# Nanobody mutations against a Pedobacter HTH araC/xylS-type domain

The target was an HTH araC/xylS-type domain-containing protein from Pedobacter, possibly a single domain of it.

Target sequence: MFLDSQIEALIISHFDETELPSDLRVIQKLEQLLKGHFKTHKKLEFYSESIGVSLRRLNAICINHLQKSLYELIQEQRLNESLKLLKFTELSVKEIAYYLEFSGPPYFVRYFKKKTGQTPRQYRIKTKEL

Starting nanobody, numbered sequentially along the chain: QVQLQESGGGLVQPGGSLRLSCAASGRSFSGYSMSWFRQAPGKEREFVAVAGPGGSDTFYADSVQGRFTVSRDDAKNTVYLQMNSLKPEDTAVYYCAIDDDSDNEYEFSYWGQGTQVTVSA

Structure prediction before any mutation:
């Protein structure tokens, strides 16, 4: 389950409330920033400063509500983008790894397999067959 | 035998422009992505831009987005990098790279020799 689905479910669970709790507003802002900045060399402080909370508070909110650190959320957003690039472009796995700023193709391939159960190449082959 | 040859580097003032070219020889690469990387002294080689087959899918490092434009001319087997609004931080050796081996998920197949770009007053 990727970040978008987790955040959407959490926001929906509070749909009838007149105002979202402050932590959920922080998470909503974080989702918007991650969609726009996940692939850049942004330090973790970029997110906390843009939202207007301390990095410790932001990370605690992520752990408390999403059971993941801010760093883990960034890596998952990069993984989600890699799935789109594998499906919709002809970029090589190596180019995707460098473009999304993973620590290089070997790390990206291992991380991708750990998270999806298959290599990026295997995923691309299956997706193109369908 | 495949060779990649970069050209168009040089000395330029901040705010200036350069256009790099990379001509591939030995066979056609129209079906493959063509990429630009750079390496400043004492730093690791970093991604700059990539043009997918046909040139319609282009992607850039955040540090150059909006200032650099990658393009290609498949009839000439050549990839270009238009660099505008150059900054001293863009000073580096620029390399082109082509990956034609989907079975090797780790290393690019071909690299050029590089062309020096120097941005200074």
């Amino acid at each position: 389950m990727f970040l978008d689905s987790q955040i959407e479910a959490l926001i929906i669970s509070h749909f009838d409330e007149t105002e979202l709790p402050s932590d959920l507003r922080v998470i909503q802002k974080l989702e918007q920033l991650l969609k726009g900045h996940f692939k850049t060399h942004k330090k973790l402080e970029f997110y906390s400063e843009s939202i207007g909370v301390s990095l410790r508070r932001l990370n605690a909110i992520c752990i408390n509500h999403l059971q993941k650190s801010l760093y883990e959320l960034i890596q998952e957003q990069r993984l989600n983008e890699s799935l789109k690039l594998l499906k919709f472009t002809e970029l090589s796995v190596k180019e995707i790894a460098y473009y999304l700023e993973f620590s290089g193709p070997p790390y990206f391939v291992r991380y991708f397999k750990k998270k999806t159960g298959q290599t990026p190449r295997q995923y691309r082959i299956k997706t193109k067959e369908l | 035998q495949v060779q990649l040859q970069e050209s168009g580097g040089g000395l330029v003032q901040p705010g200036g422009s350069l256009r790099l070219s990379c001509a591939a020889s030995g066979r056609s690469f129209s079906g493959y992505s063509m990429s630009w990387f750079r390496q400043a002294p004492g730093k690791e080689r970093e991604f700059v831009a990539v043009a997918g087959p046909g040139g319609s899918d282009t992607f850039y490092a955040d540090s150059v987005q909006g200032r650099f434009t990658v393009s290609r001319d498949d009839a000439k087997n050549t990839v270009y990098l238009q660099m505008n609004s150059l900054k001293p931080e863009d000073t580096a050796v620029y390399y082109c790279a082509i990956d034609d081996d989907s079975d090797n998920e780790y290393e690019f197949s071909y690299w050029g020799q590089g062309t020096q770009v120097t941005v200074s007053a």

All structures, and whether each mutation helped or hurt binding, were predicted by computation and were not checked by experiment.

## D99T and F108H

The first mutant changed two CDR3 residues of the starting nanobody. Asp99 formed a salt bridge with target Lys94 and a hydrogen bond with Ser92, while Phe108 lay against target Lys94, Glu95 and Tyr98. The calculation strongly disfavored the pair. No reliable binding pose emerged. Losing either the negative charge or the hydrophobic ring could have been responsible.

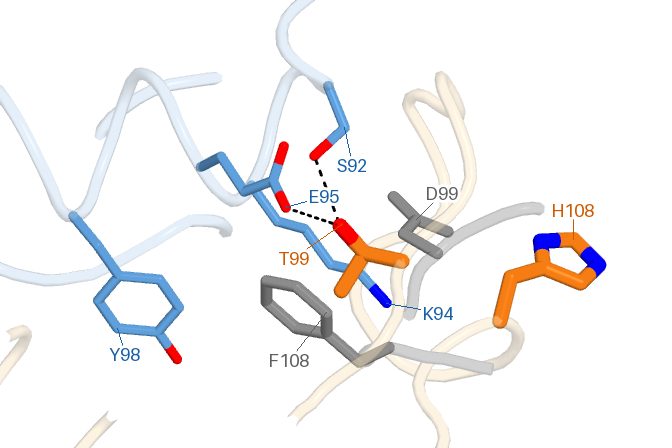
D99T and F108H, with old side chains in gray, new ones in orange, and target Ser92, Lys94, Glu95 and Tyr98 in blue. Each close-up shows one of several predicted models, with close polar atoms joined by dashes; some don't hold up in repeat predictions, and the text doesn't count them.

## N104D and F108Y

Binder Asn104, which had a backbone hydrogen bond with target Lys94, became aspartate, and Phe108 gained a hydroxyl on the ring that met target Lys94, Glu95 and Tyr98. This mutant was heavily disfavored relative to the start. It could not be placed on the target with confidence. A buried hydroxyl or an extra charge in an already acidic loop may have been the cause.

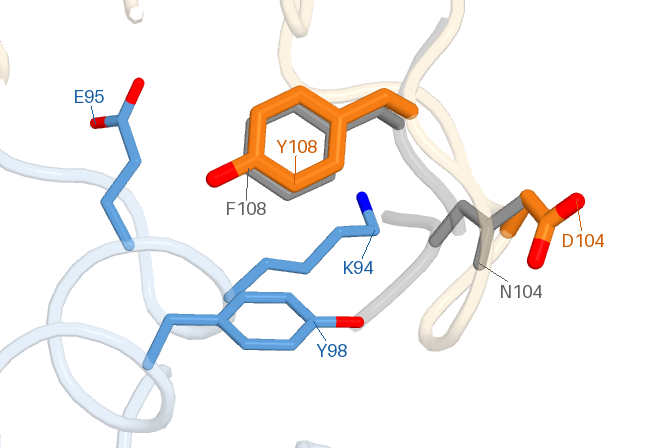
N104D and F108Y beside target Lys94, Glu95 and Tyr98.

## Y106F and E107D

In CDR3, Tyr106 rested on target Pro105, Pro106 and Val109, whereas Glu107 only grazed target Lys94. Removing the hydroxyl of one and shortening the other was neither favored nor disfavored, and the starting design remained the current lead. Phe106 kept only the contact with target Pro106, Asp107 stayed peripheral, and binder Asp101 lost its backbone hydrogen bond with Lys94. These losses had no evident net cost.

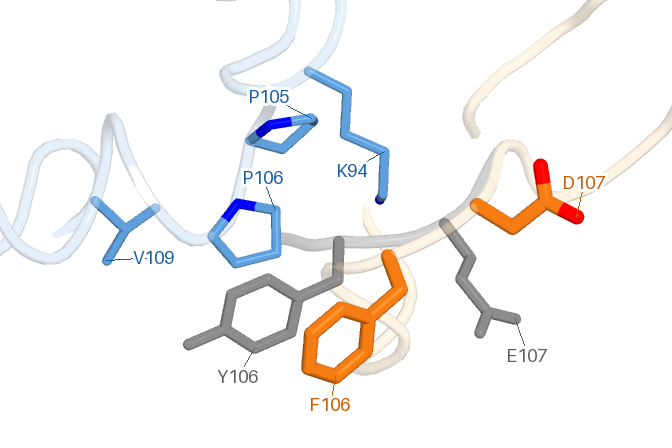
Y106F and E107D with target Lys94, Pro105, Pro106 and Val109.

## E107D

Binder Glu107, at the fringe of target Lys94, was next shortened on its own. The calculation disfavored the mutation. Asp107 made the same marginal contact, so the contacts did not explain the result. The comparison with the preceding mutant suggested that Y106F had offset a cost of E107D.

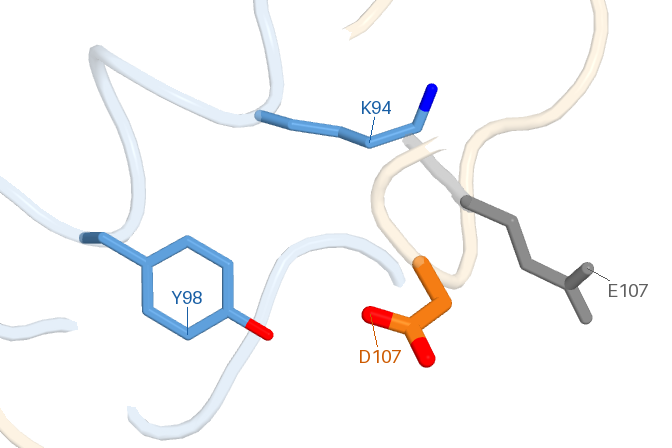
E107D near target Lys94 and Tyr98.

## S35K

Ser35 in CDR1, hydrogen-bonded to target Glu95, was replaced by lysine. The mutant was strongly disfavored, and its pose was too uncertain to interpret. Although lysine complements glutamate in charge, it was probably too long for a site where a small serine already reached the target.

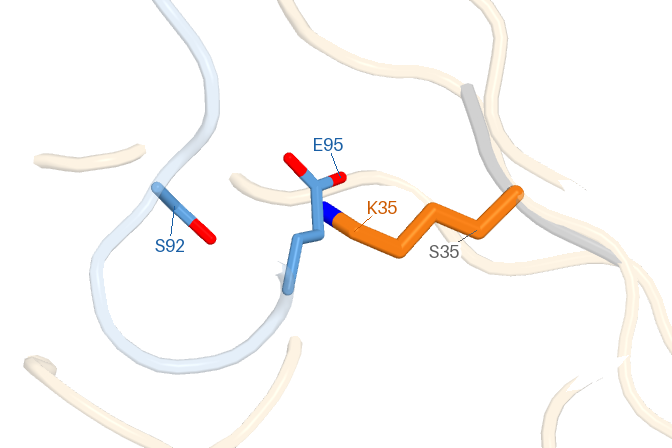
S35K laid onto the earlier design's pose, with target Ser92 and Glu95.

## S35D and E105D

Aspartate replaced both binder Ser35, the partner of target Glu95, and CDR3 Glu105, which touched target Val109 and hydrogen-bonded to the backbone of Arg121. The calculation disfavored this combination by a wide margin. There was no dependable pose. Repulsion between Asp35 and target Glu95 was a plausible cause, though this mutant could not separate the two mutations.

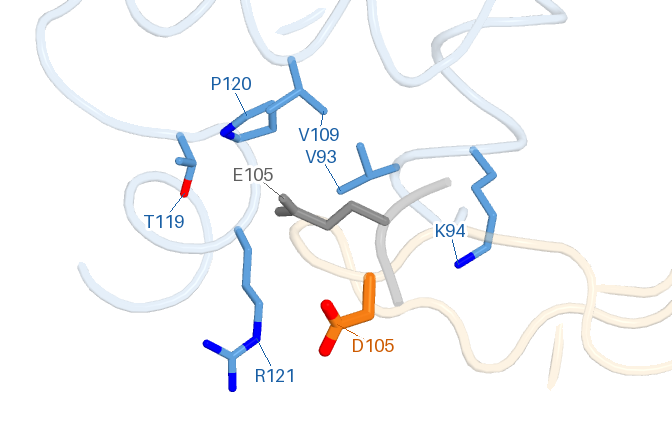
E105D laid onto the earlier design's pose, near target Val93, Lys94, Val109 and Arg121.

## S102V

Ser102 in CDR3, which only brushed target Arg121, became valine. This was disfavored against the current lead, still the starting design. Val102 was just as marginal to Arg121, leaving no explanation in the contacts. A branched, hydrophobic residue may have suited the loop less well.

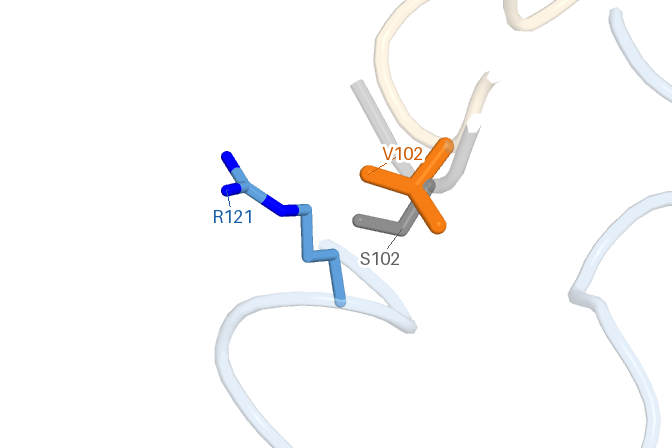
S102V next to target Arg121.

## F108Q

Glutamine replaced binder Phe108, whose ring covered parts of target Lys94, Glu95 and Tyr98. The mutation was disfavored by the calculation. Gln108 reached only Tyr98, and the hydrogen bonds from binder Ser35 to target Glu95 and from binder Asp101 to target Lys94 disappeared. A broad nonpolar ring seemed to fit here better than a polar group, consistent with the earlier histidine and tyrosine mutants.

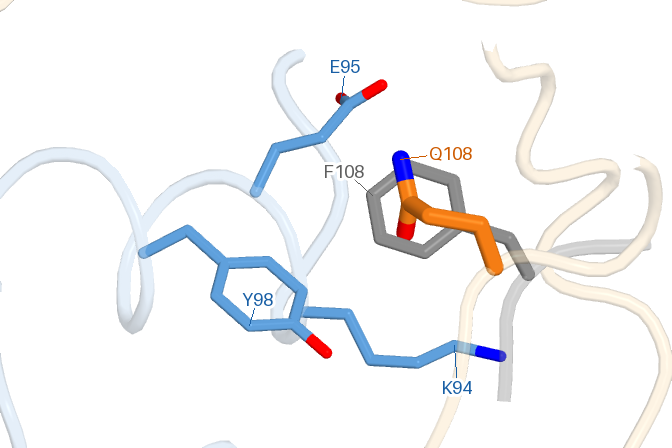
F108Q with target Lys94, Glu95 and Tyr98.

## G52L

Gly52 in CDR2, which had scarcely any contact with target Leu91, was changed to leucine. The calculation favored this mutant, and it became the current lead.

Leu52 settled against target Glu90, and binder Glu105 gained contact with target Val93. Meanwhile, binder Ser35 lost its hydrogen bond, Val50 drew away from target Leu91 and Glu95, and binder Asp99 came close to the like charge of Glu95. Filling the space left by glycine apparently outweighed these costs.

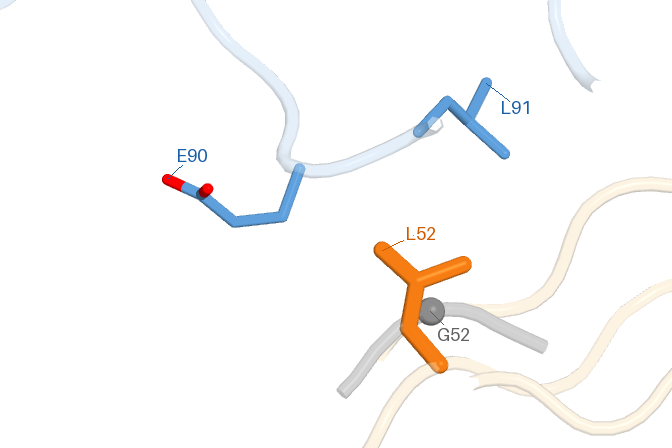
G52L beside target Glu90 and Leu91.

## Y106D

With Leu52 in place, aspartate replaced binder Tyr106, the ring over target Pro105, Pro106 and Val109. The calculation was essentially indifferent, and the mutation was not kept. Asp106 only skimmed target Lys94 and the prolines, and binder Asp62 and Glu105 lost contact with target Thr40 and Val93, respectively. Binder Asp99 no longer crowded target Glu95, which may have balanced the lost packing.

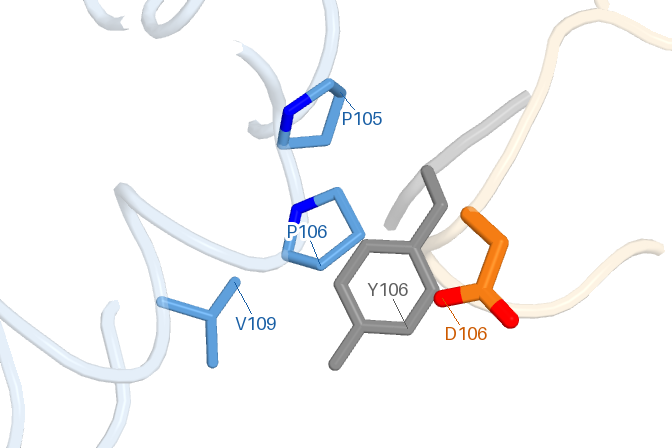
Y106D with target Pro105, Pro106 and Val109.

## D101P and E105D

In the current lead, Asp101 had a backbone hydrogen bond with target Lys94, and Glu105 lay against target Val93 and Val109. Changing them to proline and aspartate was favored, and both mutations were carried forward with G52L.

Asp105 formed a salt bridge with target Arg121 and packed against it and Val93, while binder Asp103 gave up its own bridge to that arginine. Pro101 made only a glancing contact with target Ser92. The shorter acid may have been better placed for Arg121, and proline may have stiffened CDR3, but neither mutation was tested alone.

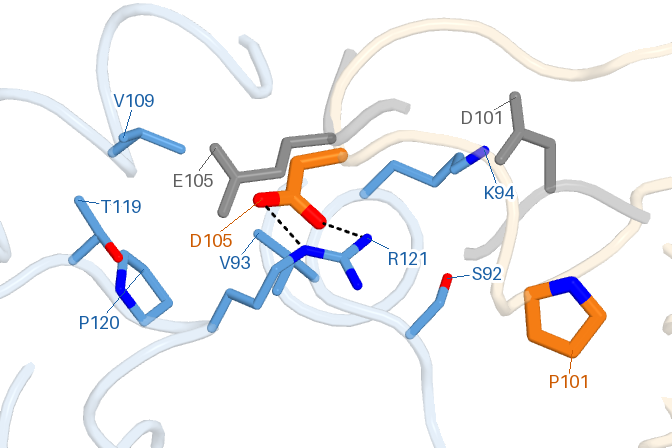
D101P and E105D among target Ser92, Val93, Lys94, Val109 and Arg121.

## S33N and D105R

This mutant enlarged CDR1 Ser33, which hydrogen-bonded to target Glu95, and reversed the charge of Asp105, the partner of target Arg121 and Val93. It was disfavored by the calculation. Asn33 kept the Glu95 bond and added one to the backbone of target Glu90, and binder Ser35 regained its bond. Arg105 lost the salt bridge and took over the backbone hydrogen bond with target Lys94 from Asn104. The lost charge pairing probably outweighed the gains, although Asn33 could also have carried a cost.

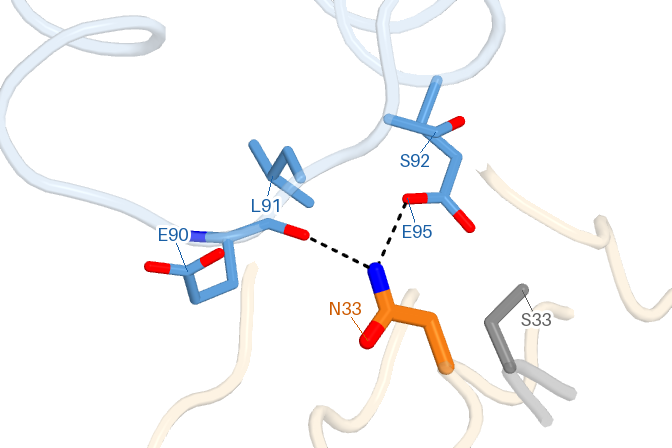
S33N with target Glu90, Leu91, Ser92 and Glu95.

## N104E

Binder Asn104, linked to target Lys94 by a backbone hydrogen bond, became glutamate. The calculation disfavored the change. Glu104 found no lasting contact, and neighboring Asp105 picked up the Lys94 bond while losing its packing against target Val93 and Arg121. The added acid appeared to shift the loop instead of pairing with the lysine.

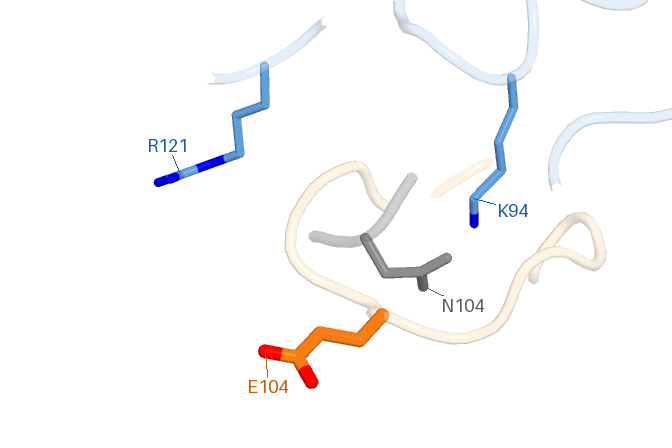
N104E near target Lys94 and Arg121.

## D105Y

Tyrosine was substituted for binder Asp105, which touched target Val93 and was salt-bridged to Arg121. The mutant was disfavored relative to the current lead. Tyr105 traded those interactions for contact with target Val109. As a single mutation, it gave the clearest indication that an acid served this position better than added bulk.

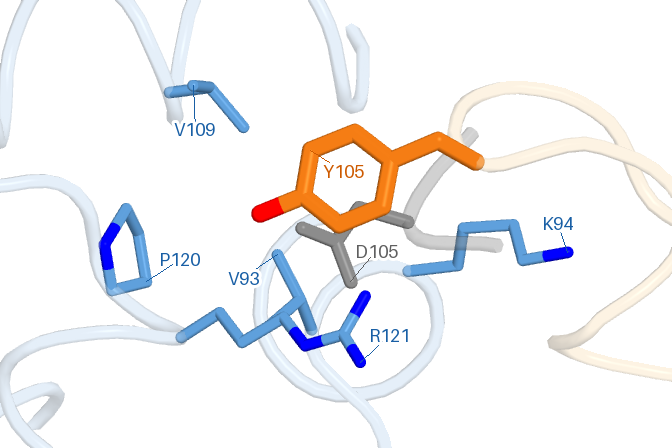
D105Y with target Val93, Lys94, Val109, Pro120 and Arg121.

## Y106D revisited

Binder Tyr106 still spanned target Pro105, Pro106 and Val109 when aspartate was tried again, now alongside Pro101 and Asp105. This time the calculation disfavored it. Asp106 held only target Pro106, binder Asp105 lost target Val93, and the backbone bond with target Lys94 moved from Asn104 to Asp105. The altered loop seemed to depend more on the ring than the earlier loop had.

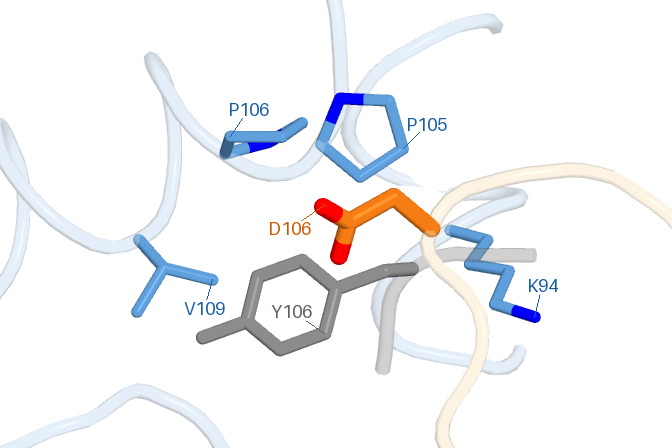
Y106D beside target Lys94, Pro105, Pro106 and Val109.

## Y106H

Histidine put a smaller, more polar ring in place of binder Tyr106 on the same proline and valine patch. It too was disfavored. His106 contacted only target Pro106, and binder Asp105 no longer packed against target Val93 or Arg121. In this background, tyrosine probably both covered the patch and helped position its neighbor.

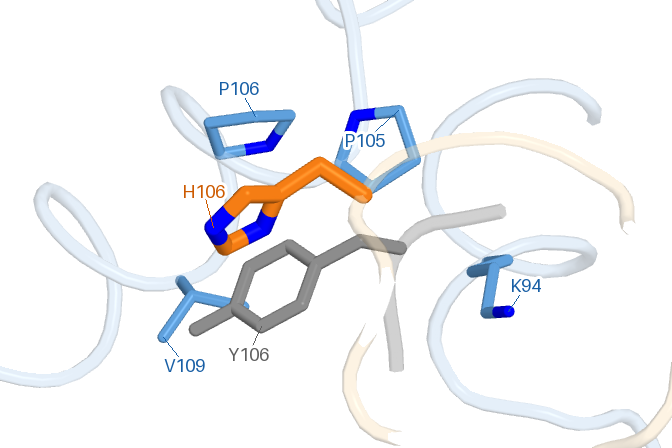
Y106H with target Lys94, Pro105, Pro106 and Val109.

## F59L and D105Q

Phe59 in CDR2, seated on target Thr89, Leu91 and Tyr99, became leucine, and Asp105, paired with target Arg121, became glutamine. The calculation strongly disfavored the mutant. Leu59 no longer reached Thr89, and Gln105 lost the salt bridge, hardly meeting the target at all. Binder Ser33 also lost its bond to target Glu95, and Tyr106 its contact with target Val109. Weakening two parts of the interface at once may explain the size of the drop.

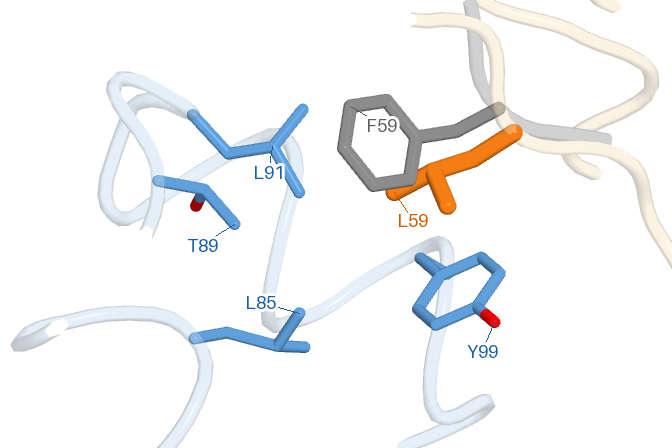
F59L among target Leu85, Thr89, Leu91 and Tyr99.

## D103S

Asp103 in CDR3, by now only in faint contact with target Arg121, was changed to serine. The calculation showed no clear preference, so the current lead was retained. Ser103 formed a hydrogen bond with target Lys94 without evident benefit. The charge at 103 was probably dispensable once Asp105 had engaged Arg121.

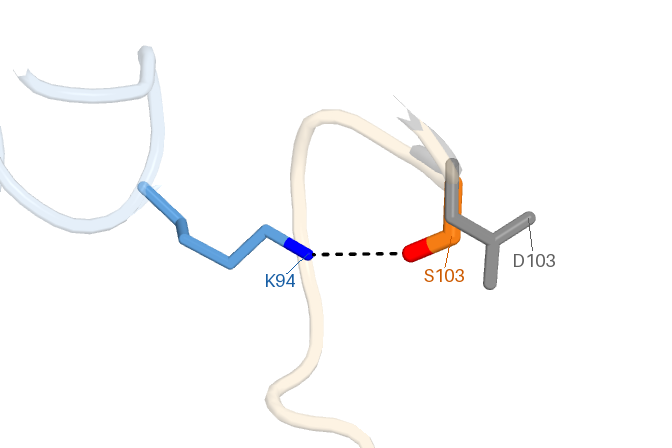
D103S next to target Lys94.

## G52L, D101P and E105D together

The best design carried these three mutations and was strongly favored over the start by the calculation. Its interface was predicted with moderate confidence.

Final sequence: QVQLQESGGGLVQPGGSLRLSCAASGRSFSGYSMSWFRQAPGKEREFVAVALPGGSDTFYADSVQGRFTVSRDDAKNTVYLQMNSLKPEDTAVYYCAIDDPSDNDYEFSYWGQGTQVTVSA

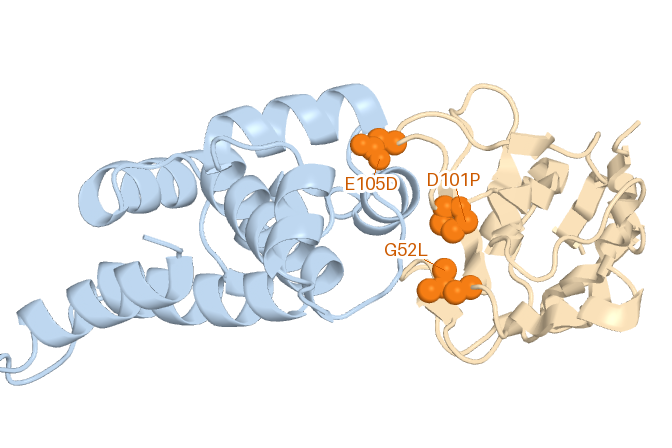
The final complex, with the target in pale blue, the binder in pale orange, and side chains that differ from the start as orange spheres.

## What the predictions favored against this target

The predictions favored large nonpolar side chains on the target surface running from Thr89 to Tyr99. Binder Leu52 covered target Glu90 and Leu91 in the final model, and Phe108 lay on Lys94, Glu95 and Tyr98. Every mutant with a more polar residue at 108 was disfavored. Binder Phe59 covered target Thr89, Leu91 and Tyr99, although it was changed only in a pair. Framework Phe37 and Phe47 also met target Tyr98 but were never varied.

The target's basic residues were best matched by precisely placed acids: binder Asp99 at Lys94 and Asp105 at Arg121, the latter in a loop containing Pro101. Framework Asp62 paired with target Lys39 but was untested. In the final CDR3, the calculation preferred Asn104, with its backbone bond to target Lys94, and Tyr106 over target Pro105, Pro106 and Val109.

Near target Glu95, the results supported keeping small, neutral serines at binder positions 33 and 35. The changes to avoid for predicted binding were a charge at 35, an acid at 104, loss of the acid at 105, and smaller polar residues at 106 in the final loop. S102V and E107D on their own were also disfavored, so even CDR3 positions with little target contact could not be assumed free to vary.